Client: A lysine on one of the target's strands stands out, with a nanobody's CDR3 loop gathered around it. The target comes from the dihydrolipoyllysine-residue acetyltransferase component of bacterial pyruvate dehydrogenase complex.

Its sequence is: MMVTVKLPKLGELAEMAVLLEWRCAPGDVVVEGQALAEMETDKVTTDLPSPVAGKVVELLAGIDDEMTVGDPLLRIDTA

The starting nanobody is: QVQLVESGGGLVQAGGSLRLSCAASGSIFSFYTMGWYRQAPGKERELVAAILFIGITEYADSVKGRFTISRDNAKNTVYLQMNSLKPEDTAVYYCNFEDYVSESDSGGPDDYWGKGTPVTVSS

Backbone model:
Amino acid sequence: MMVTVKLPKLGELAEMAVLLEWRCAPGDVVVEGQALAEMETDKVTTDLPSPVAGKVVELLAGIDDEMTVGDPLLRIDTA
Amino acid sequence: QVQLVESGGGLVQAGGSLRLSCAASGSIFSFYTMGWYRQAPGKERELVAAILFIGITEYADSVKGRFTISRDNAKNTVYLQMNSLKPEDTAVYYCNFEDYVSESDSGGPDDYWGKGTPVTVSS
């Protein structure tokens, strides 16, 4: 099953985040909880954990992109 | 899809307490926000409380110190403990689930709402 992981709200007032770095690439197999990307919000830098196990198919955002909650980040094949 | 079932509403006297429950079922991933909204007759629906996927809670200013949101991850259930109730808390309370993992790559989370549970606070 193919799913799109979207930017969740990372803090009480954090409506946006900046993608600082990817910690995965297309073709990688990831487990639930594995760090996928480093994100920066207003006051906090944090790793975005994978919500699912699977194979990374496509990265949908670029490094230094300013992103809004709900923006697509990557696609994962969970099959 | 996600289905939401609210319970725990009813009639209560001012100063009293109620505990609302919202159980989520269906295809549930770990990236979600759950919360409670309320709508009184003739007013816009407003946020009451929410739990973000990272565990941070948000509250409307009008309920801070009186309401507590909590979550049981094993049951995919969120609770709203409402203490020191006032007549202005009278409304239909709706559970909300925002899913940040979906089959669609269109912008915005998948948004799910319960049918609502009425709460009446009499003086």

Consultant: That is the target's Lys6, numbering sequentially along each chain rather than by an antibody scheme. The structures here are computed, and every verdict on binding is a prediction drawn from a modeled interface. Each nanobody mutant is compared with the template, the best design so far.

Client: What happens with Y100W and G108V together in CDR3?

Consultant: Predicted affinity falls sharply. In the template, Tyr100 lies against the target's Lys6, Leu7, Pro8, Val69 and Gly70, and pairs its backbone with that of Lys6. The backbone of Gly108 hydrogen-bonds to the target's Lys6 and Gly70. The mutant has no reliable docked arrangement, so crowding by the larger side chains is only a guess.

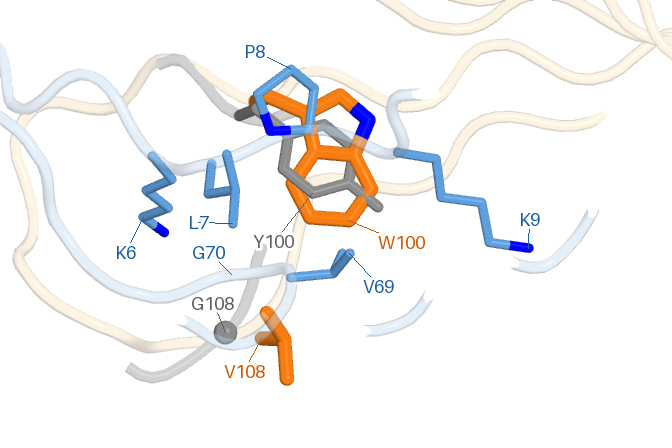
Y100W and G108V near target Lys6, Pro8 and Gly70, with old side chains gray, new ones orange and target residues blue. The close-ups each come from a single predicted structure, whose polar contacts are dashed; a bond that most other predictions lack is treated as absent in the text.

Client: How about L52I in CDR2?

Consultant: It is predicted to be neutral. Leu52 touches the target's Lys9 and Gly11, whereas isoleucine reaches only Lys9, and the binder's Phe53 loses target Pro49. These contacts seem to have some slack.

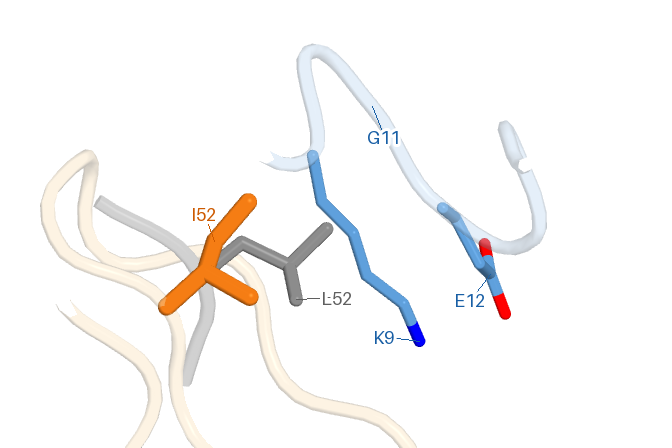
L52I beside target Lys9, Gly11 and Glu12.

Client: What does Y100Q do?

Consultant: It is predicted to diminish binding greatly, and again no dependable pose emerges. A flexible, polar glutamine is probably a poor substitute for a broad ring on the largely nonpolar surface around target Pro8 and Val69.

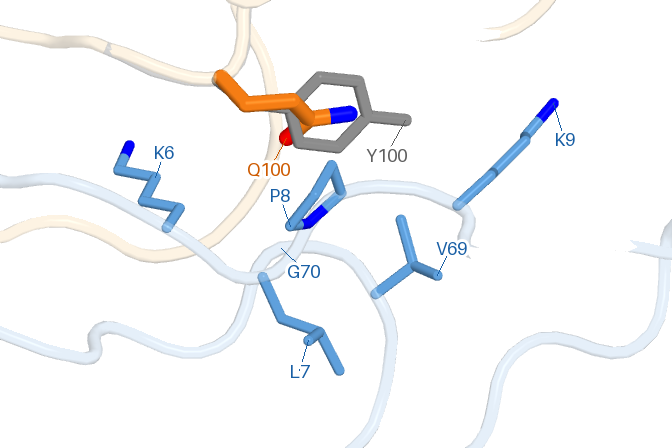
Y100Q with target Lys6, Leu7, Pro8 and Val69.

Client: And D105G, further along CDR3?

Consultant: Predicted affinity holds steady. Aspartate rests on target Thr4, while glycine only grazes Thr4, Pro72 and Arg75. The binder's Ser104 switches its backbone hydrogen bond from target Lys6 to Thr4, so the loop appears able to adjust.

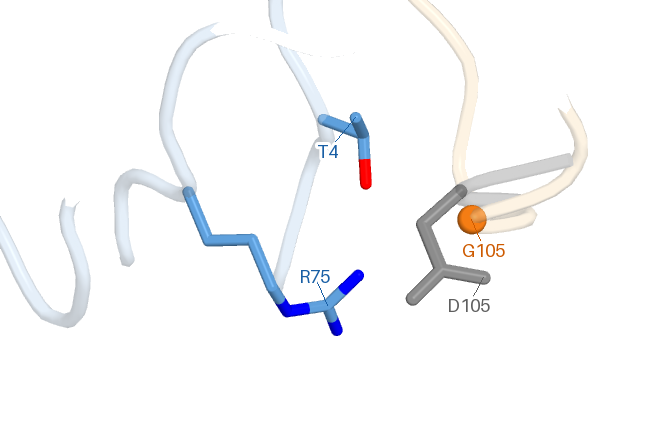
D105G near target Thr4 and Arg75.

Client: What about V101A with E103D?

Consultant: Predicted affinity is lower. Val101 sits against target Val3 and Pro51, and alanine keeps only Pro51. Shortening Glu103 trades packing on target Met1 for a glancing touch of Met2. The binder's Ser30 gains a hydrogen bond to target Glu32, but its Glu58 loses a salt bridge to target Lys9. Reduced nonpolar coverage is a plausible cause, though the replacements are not separated here.

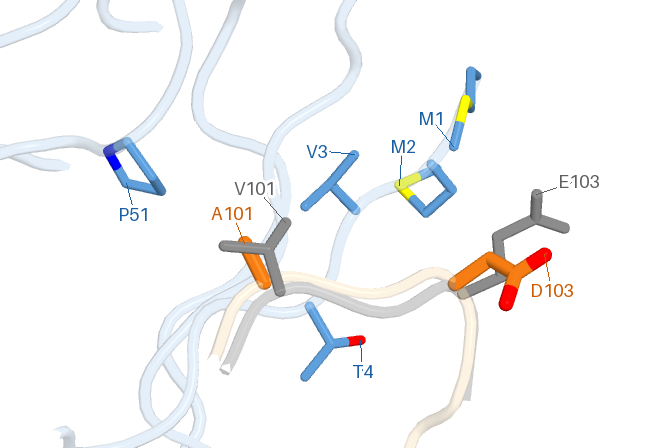
V101A and E103D with target Met1, Met2, Val3 and Pro51.

Client: How does E58D in CDR2 fare?

Consultant: The replacement is predicted to be neutral. The shorter acid gives up the salt bridge to target Lys9 and sits near the like charge of target Glu12, against which the binder's Ile56 now packs. Either that packing compensates or the bridge contributes little.

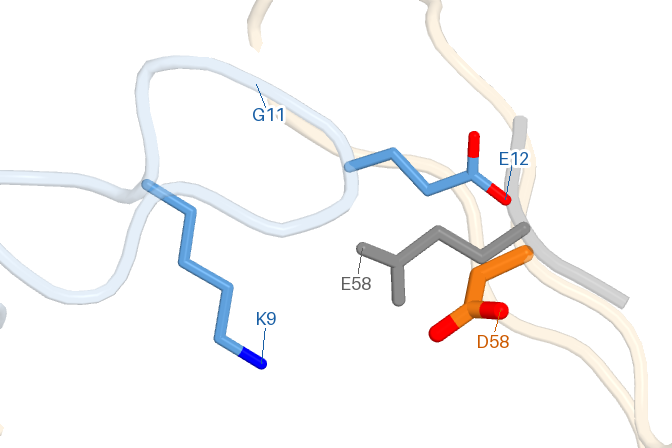
E58D near target Lys9 and Glu12.

Client: What comes of F29I in CDR1?

Consultant: Predicted affinity falls. The ring covers target Met1 and Val52, but isoleucine finds no lasting partner. The binder's Ile54 also leaves target Leu10, Ser104 loses its bond to target Lys6, and Glu98 takes over from Glu58 in bridging target Lys9. With changes so widespread, the cause is hard to locate.

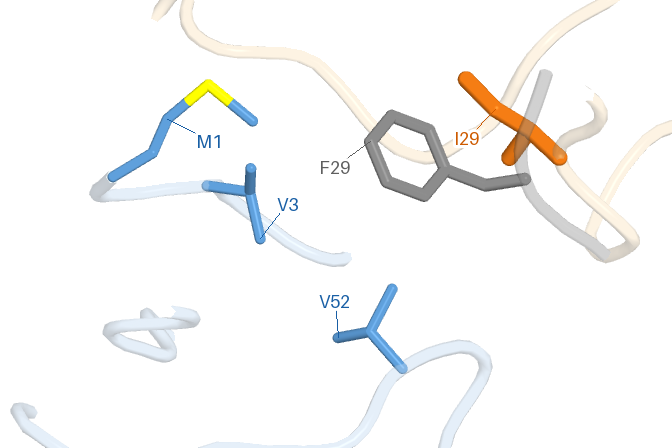
F29I with target Met1, Val3 and Val52.

Client: And F29S combined with E103D?

Consultant: Predicted affinity is essentially unchanged. Serine also loses target Met1 and Val52, and Asp103 merely brushes target Met2. Lost ring contacts alone therefore do not explain the isoleucine result. The tolerance of E103D here also points tentatively to V101A as the costly part of the earlier pair.

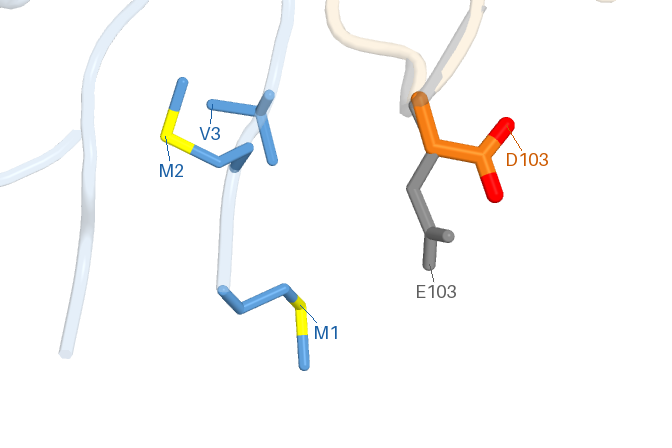
E103D near target Met1, Met2 and Val3.

Client: What does G108S do by itself?

Consultant: It is predicted to be deleterious. Glycine's backbone hydrogen bonds to target Lys6 and Gly70 disappear, and serine makes no stable contact in return. Glycine permits backbone angles and close approaches that other residues resist, which this stretch of CDR3 may need.

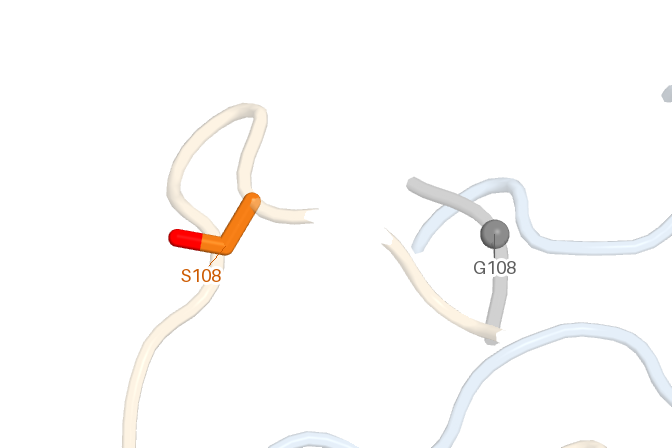
G108S, with the old binder laid onto the new pose and no target residue close enough to be drawn.

Client: And Y100W alone?

Consultant: Predicted affinity is lower. Tryptophan retains the backbone bond to target Lys6 and contact with Pro8, Val69 and Gly70, but no longer packs against Lys6 or Leu7. The binder's Ser104 also loses its bond to Lys6, suggesting that the larger ring fits less neatly. The loss is milder than when G108V accompanies it.

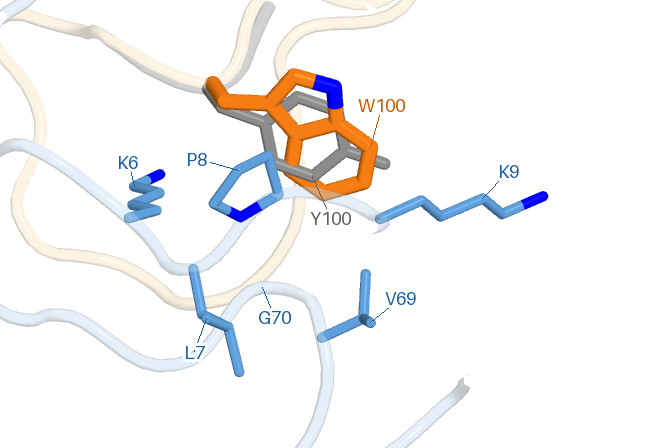
Y100W with target Lys6, Leu7, Pro8, Val69 and Gly70.

Client: What is the effect of F31L in CDR1?

Consultant: It is predicted to boost binding, and this mutant becomes the template. Phenylalanine contacts target Val5, Pro8, Leu48, Pro49 and Pro51. Leucine keeps Pro8, Leu48 and Pro51, while the binder's Tyr100 slips off target Gly70. The thinner contacts do not explain the gain, though a smaller hydrophobic side chain may settle more comfortably among the prolines.

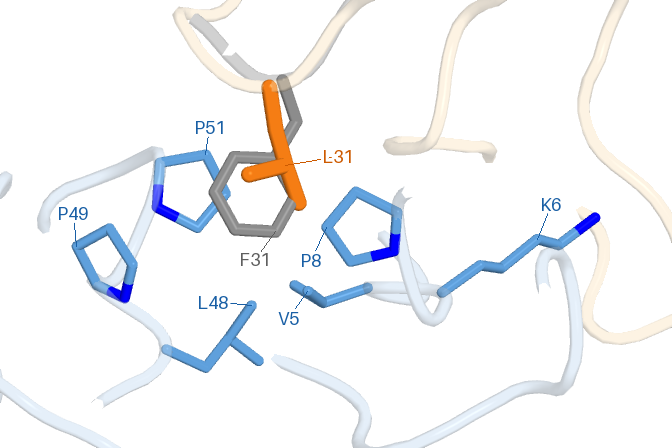
F31L among target Val5, Pro8, Leu48, Pro49 and Pro51.

Client: How do F29L and S102N behave together?

Consultant: Predicted affinity falls. Leu29 loses the ring's contact with target Val52. Asn102, in CDR3, keeps serine's backbone pairing with target Thr4 and adds a hydrogen bond to Lys6. However, the binder's Asp105 leaves Thr4, and Gly108 loses its bond to target Gly70. The new bond may come at the expense of the loop's fit, but neither replacement can be singled out.

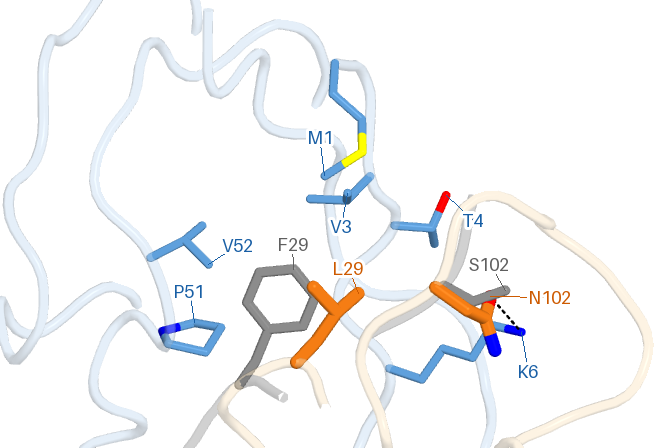
F29L and S102N with target Thr4, Lys6 and Val52.

Client: What about T57F in CDR2?

Consultant: The replacement is predicted to diminish binding. Threonine only skims target Glu12, and phenylalanine finds nothing to rest against. The binder's Glu58 exchanges its bridge to target Lys9 for a bond to the Glu12 backbone, while Ser30 and Ser102 gain hydrogen bonds. These shifts offer no clear explanation.

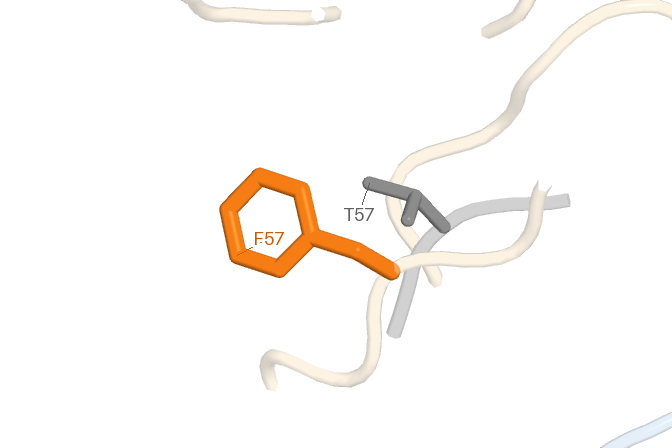
T57F, with no target residue close enough to be drawn.

Client: How does L52N turn out?

Consultant: Predicted affinity is lower. Leucine's packing on target Lys9 and Gly11 gives way to a hydrogen bond with the Lys9 backbone. The binder's Leu31 loses target Pro8, and Glu58 loses its salt bridge. In this setting, the polar bond apparently fails to repay the lost packing.

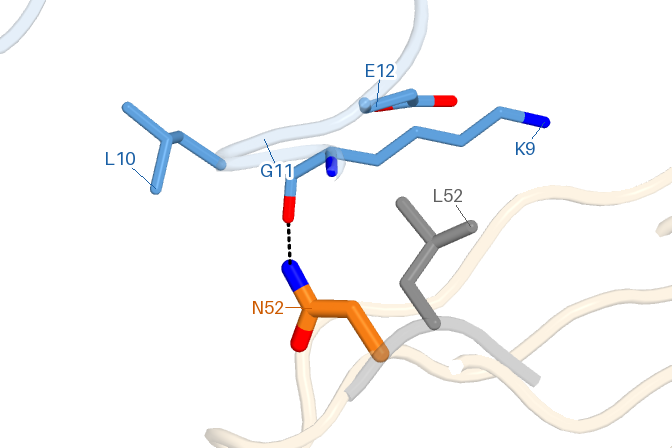
L52N beside target Lys9, Leu10, Gly11 and Glu12.

Client: And L52N together with I56S?

Consultant: Predicted affinity rises, making this the new template. Asn52 now hydrogen-bonds to the backbone of target Lys9 and Leu10 and lies against Leu13. Where Ile56 hardly meets the target loop, Ser56 bonds to its backbone at Glu12. The binder's Glu58 trades target Lys9 and Glu12 for Leu13, Thr33 reaches target Lys9, and Leu31 reaches target Pro49. The smaller serine may let asparagine engage the exposed backbone more fully. I56S tips the balance with Asn52 present, but its value alone is unknown.

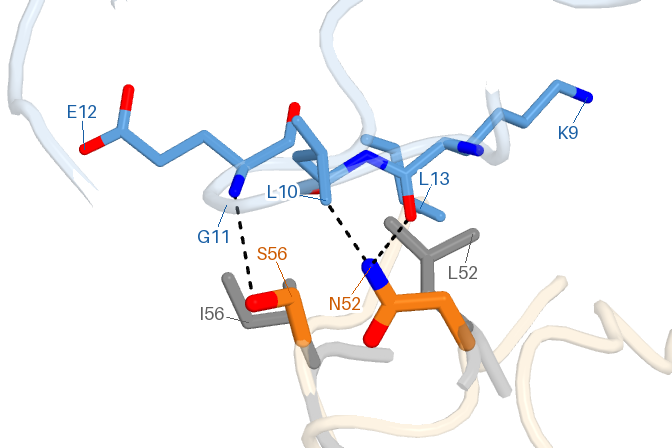
L52N and I56S along the target loop from Lys9 to Leu13.

Client: What happens with Y100L?

Consultant: Predicted affinity drops steeply. Leucine preserves the backbone bond and packing at target Lys6, plus Pro8, but misses Leu7, Val69 and Gly70. The nanobody shifts, and despite some new contacts elsewhere, its Leu31 loses target Pro8, Leu48 and Pro49. Hydrophobicity alone seems insufficient, and tyrosine's reach may help position the whole binder.

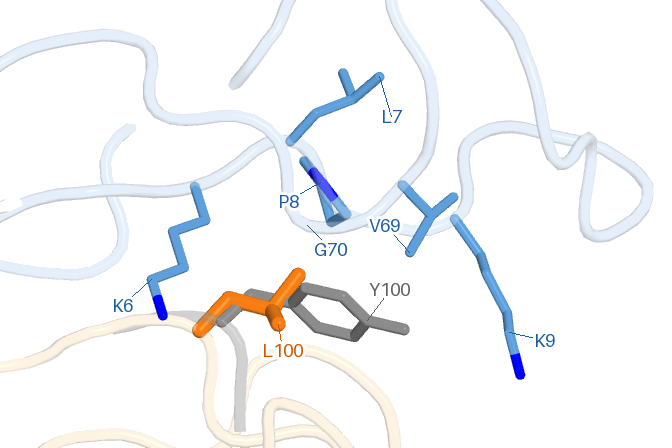
Y100L with target Lys6, Leu7, Pro8, Val69 and Gly70.

Client: What does G107P in CDR3 do?

Consultant: It is predicted to be beneficial and is carried into the template. Glycine only brushes target Gly70, and proline touches Gly70 and Pro72 just as lightly, so contacts hardly account for the gain. Proline restricts the backbone and may hold the loop in a shape suited to binding.

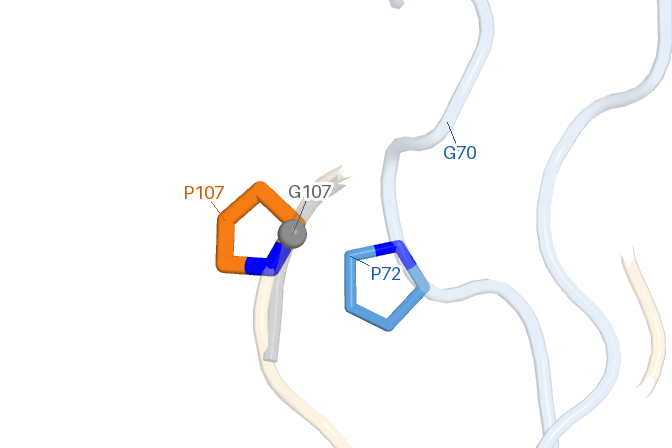
G107P near target Gly70 and Pro72.

Client: How about Y100H with E103L?

Consultant: Predicted affinity is far lower. Histidine keeps the backbone bond to target Lys6 but packs only on Pro8. Leu103 settles on target Met1, which glutamate only skims in this template. The binder's Leu31, Thr33 and Ile54 lose target Leu48, Lys9 and Leu10, respectively. The other results at position 100 make the smaller ring the likelier cause, though E103L is not tested alone.

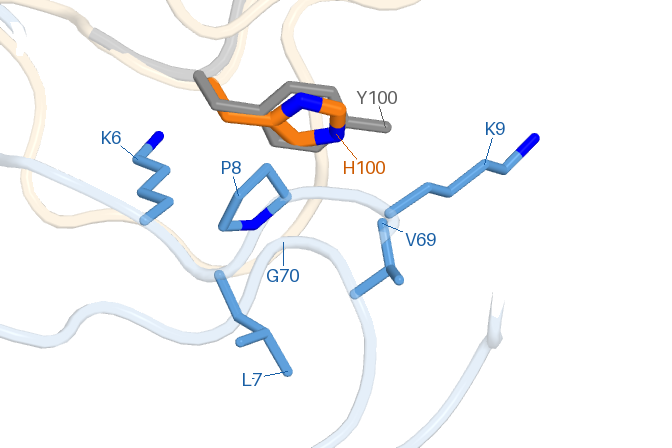
Y100H with target Lys6, Leu7, Pro8, Val69 and Gly70.

Client: And L31F with N52T?

Consultant: The pair is predicted to be strongly deleterious. The restored Phe31 has no consistent contact, whereas leucine meets target Pro8, Leu48, Pro49 and Pro51. Thr52 loses asparagine's backbone bonds and barely reaches target Lys9, Leu10 and Gly11, perhaps because it is shorter. Phenylalanine does pack in the starting design, so its detachment here may reflect the combination.

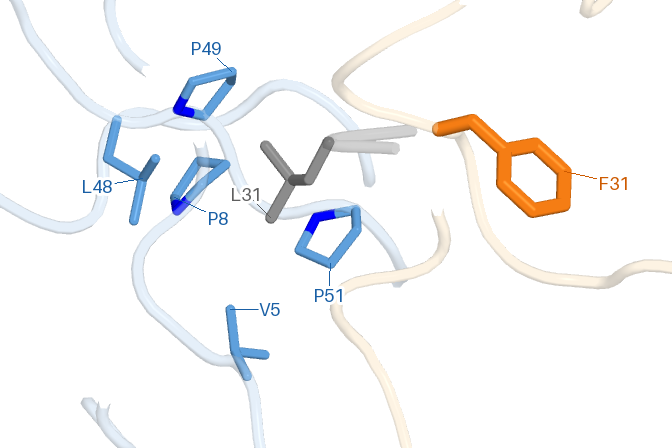
L31F with target Val5, Pro8, Leu48, Pro49 and Pro51.

Client: Which design comes out best overall?

Consultant: The template carrying F31L, L52N, I56S and G107P. Its predicted affinity is far higher than the starting nanobody's, and its interface is modeled with confidence.

Its sequence is: QVQLVESGGGLVQAGGSLRLSCAASGSIFSLYTMGWYRQAPGKERELVAAINFIGSTEYADSVKGRFTISRDNAKNTVYLQMNSLKPEDTAVYYCNFEDYVSESDSPGPDDYWGKGTPVTVSS

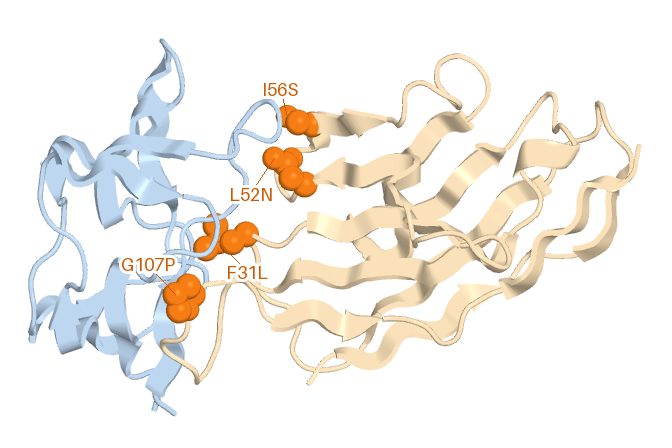
The final complex, with the target pale blue, the binder pale orange and side chains that differ from the start as orange spheres.

Client: So what does this target want from a binder?

Consultant: The predictions favor a CDR3 that uses its backbone to grip target Thr4, Lys6 and Gly70. They favor tyrosine at binder position 100, spanning the surface from target Lys6 and Pro8 to Val69, and glycine at 108, with proline beside it at 107. Val101, over target Val3 and Pro51, also looks worth keeping.

On the hydrophobic patch of target Pro8, Leu48, Pro49 and Pro51, they prefer leucine at binder position 31. Along the target loop from Lys9 to Leu13, they favor Asn52 and Ser56 together as hydrogen-bond partners for the backbone, with the binder's Phe53 and Ile54 covering Leu10. The final model has salt bridges from binder Glu98 to target Lys9 and from binder Asp105 to target Arg75, but no mutant shows that either is essential.

The predictions argue against replacing the binder's Tyr100, adding a side chain at 108, placing phenylalanine at 57 or isoleucine at 29, and introducing Asn52 without Ser56. Overall, they favor side chains that fit while leaving the backbone hydrogen bonds intact.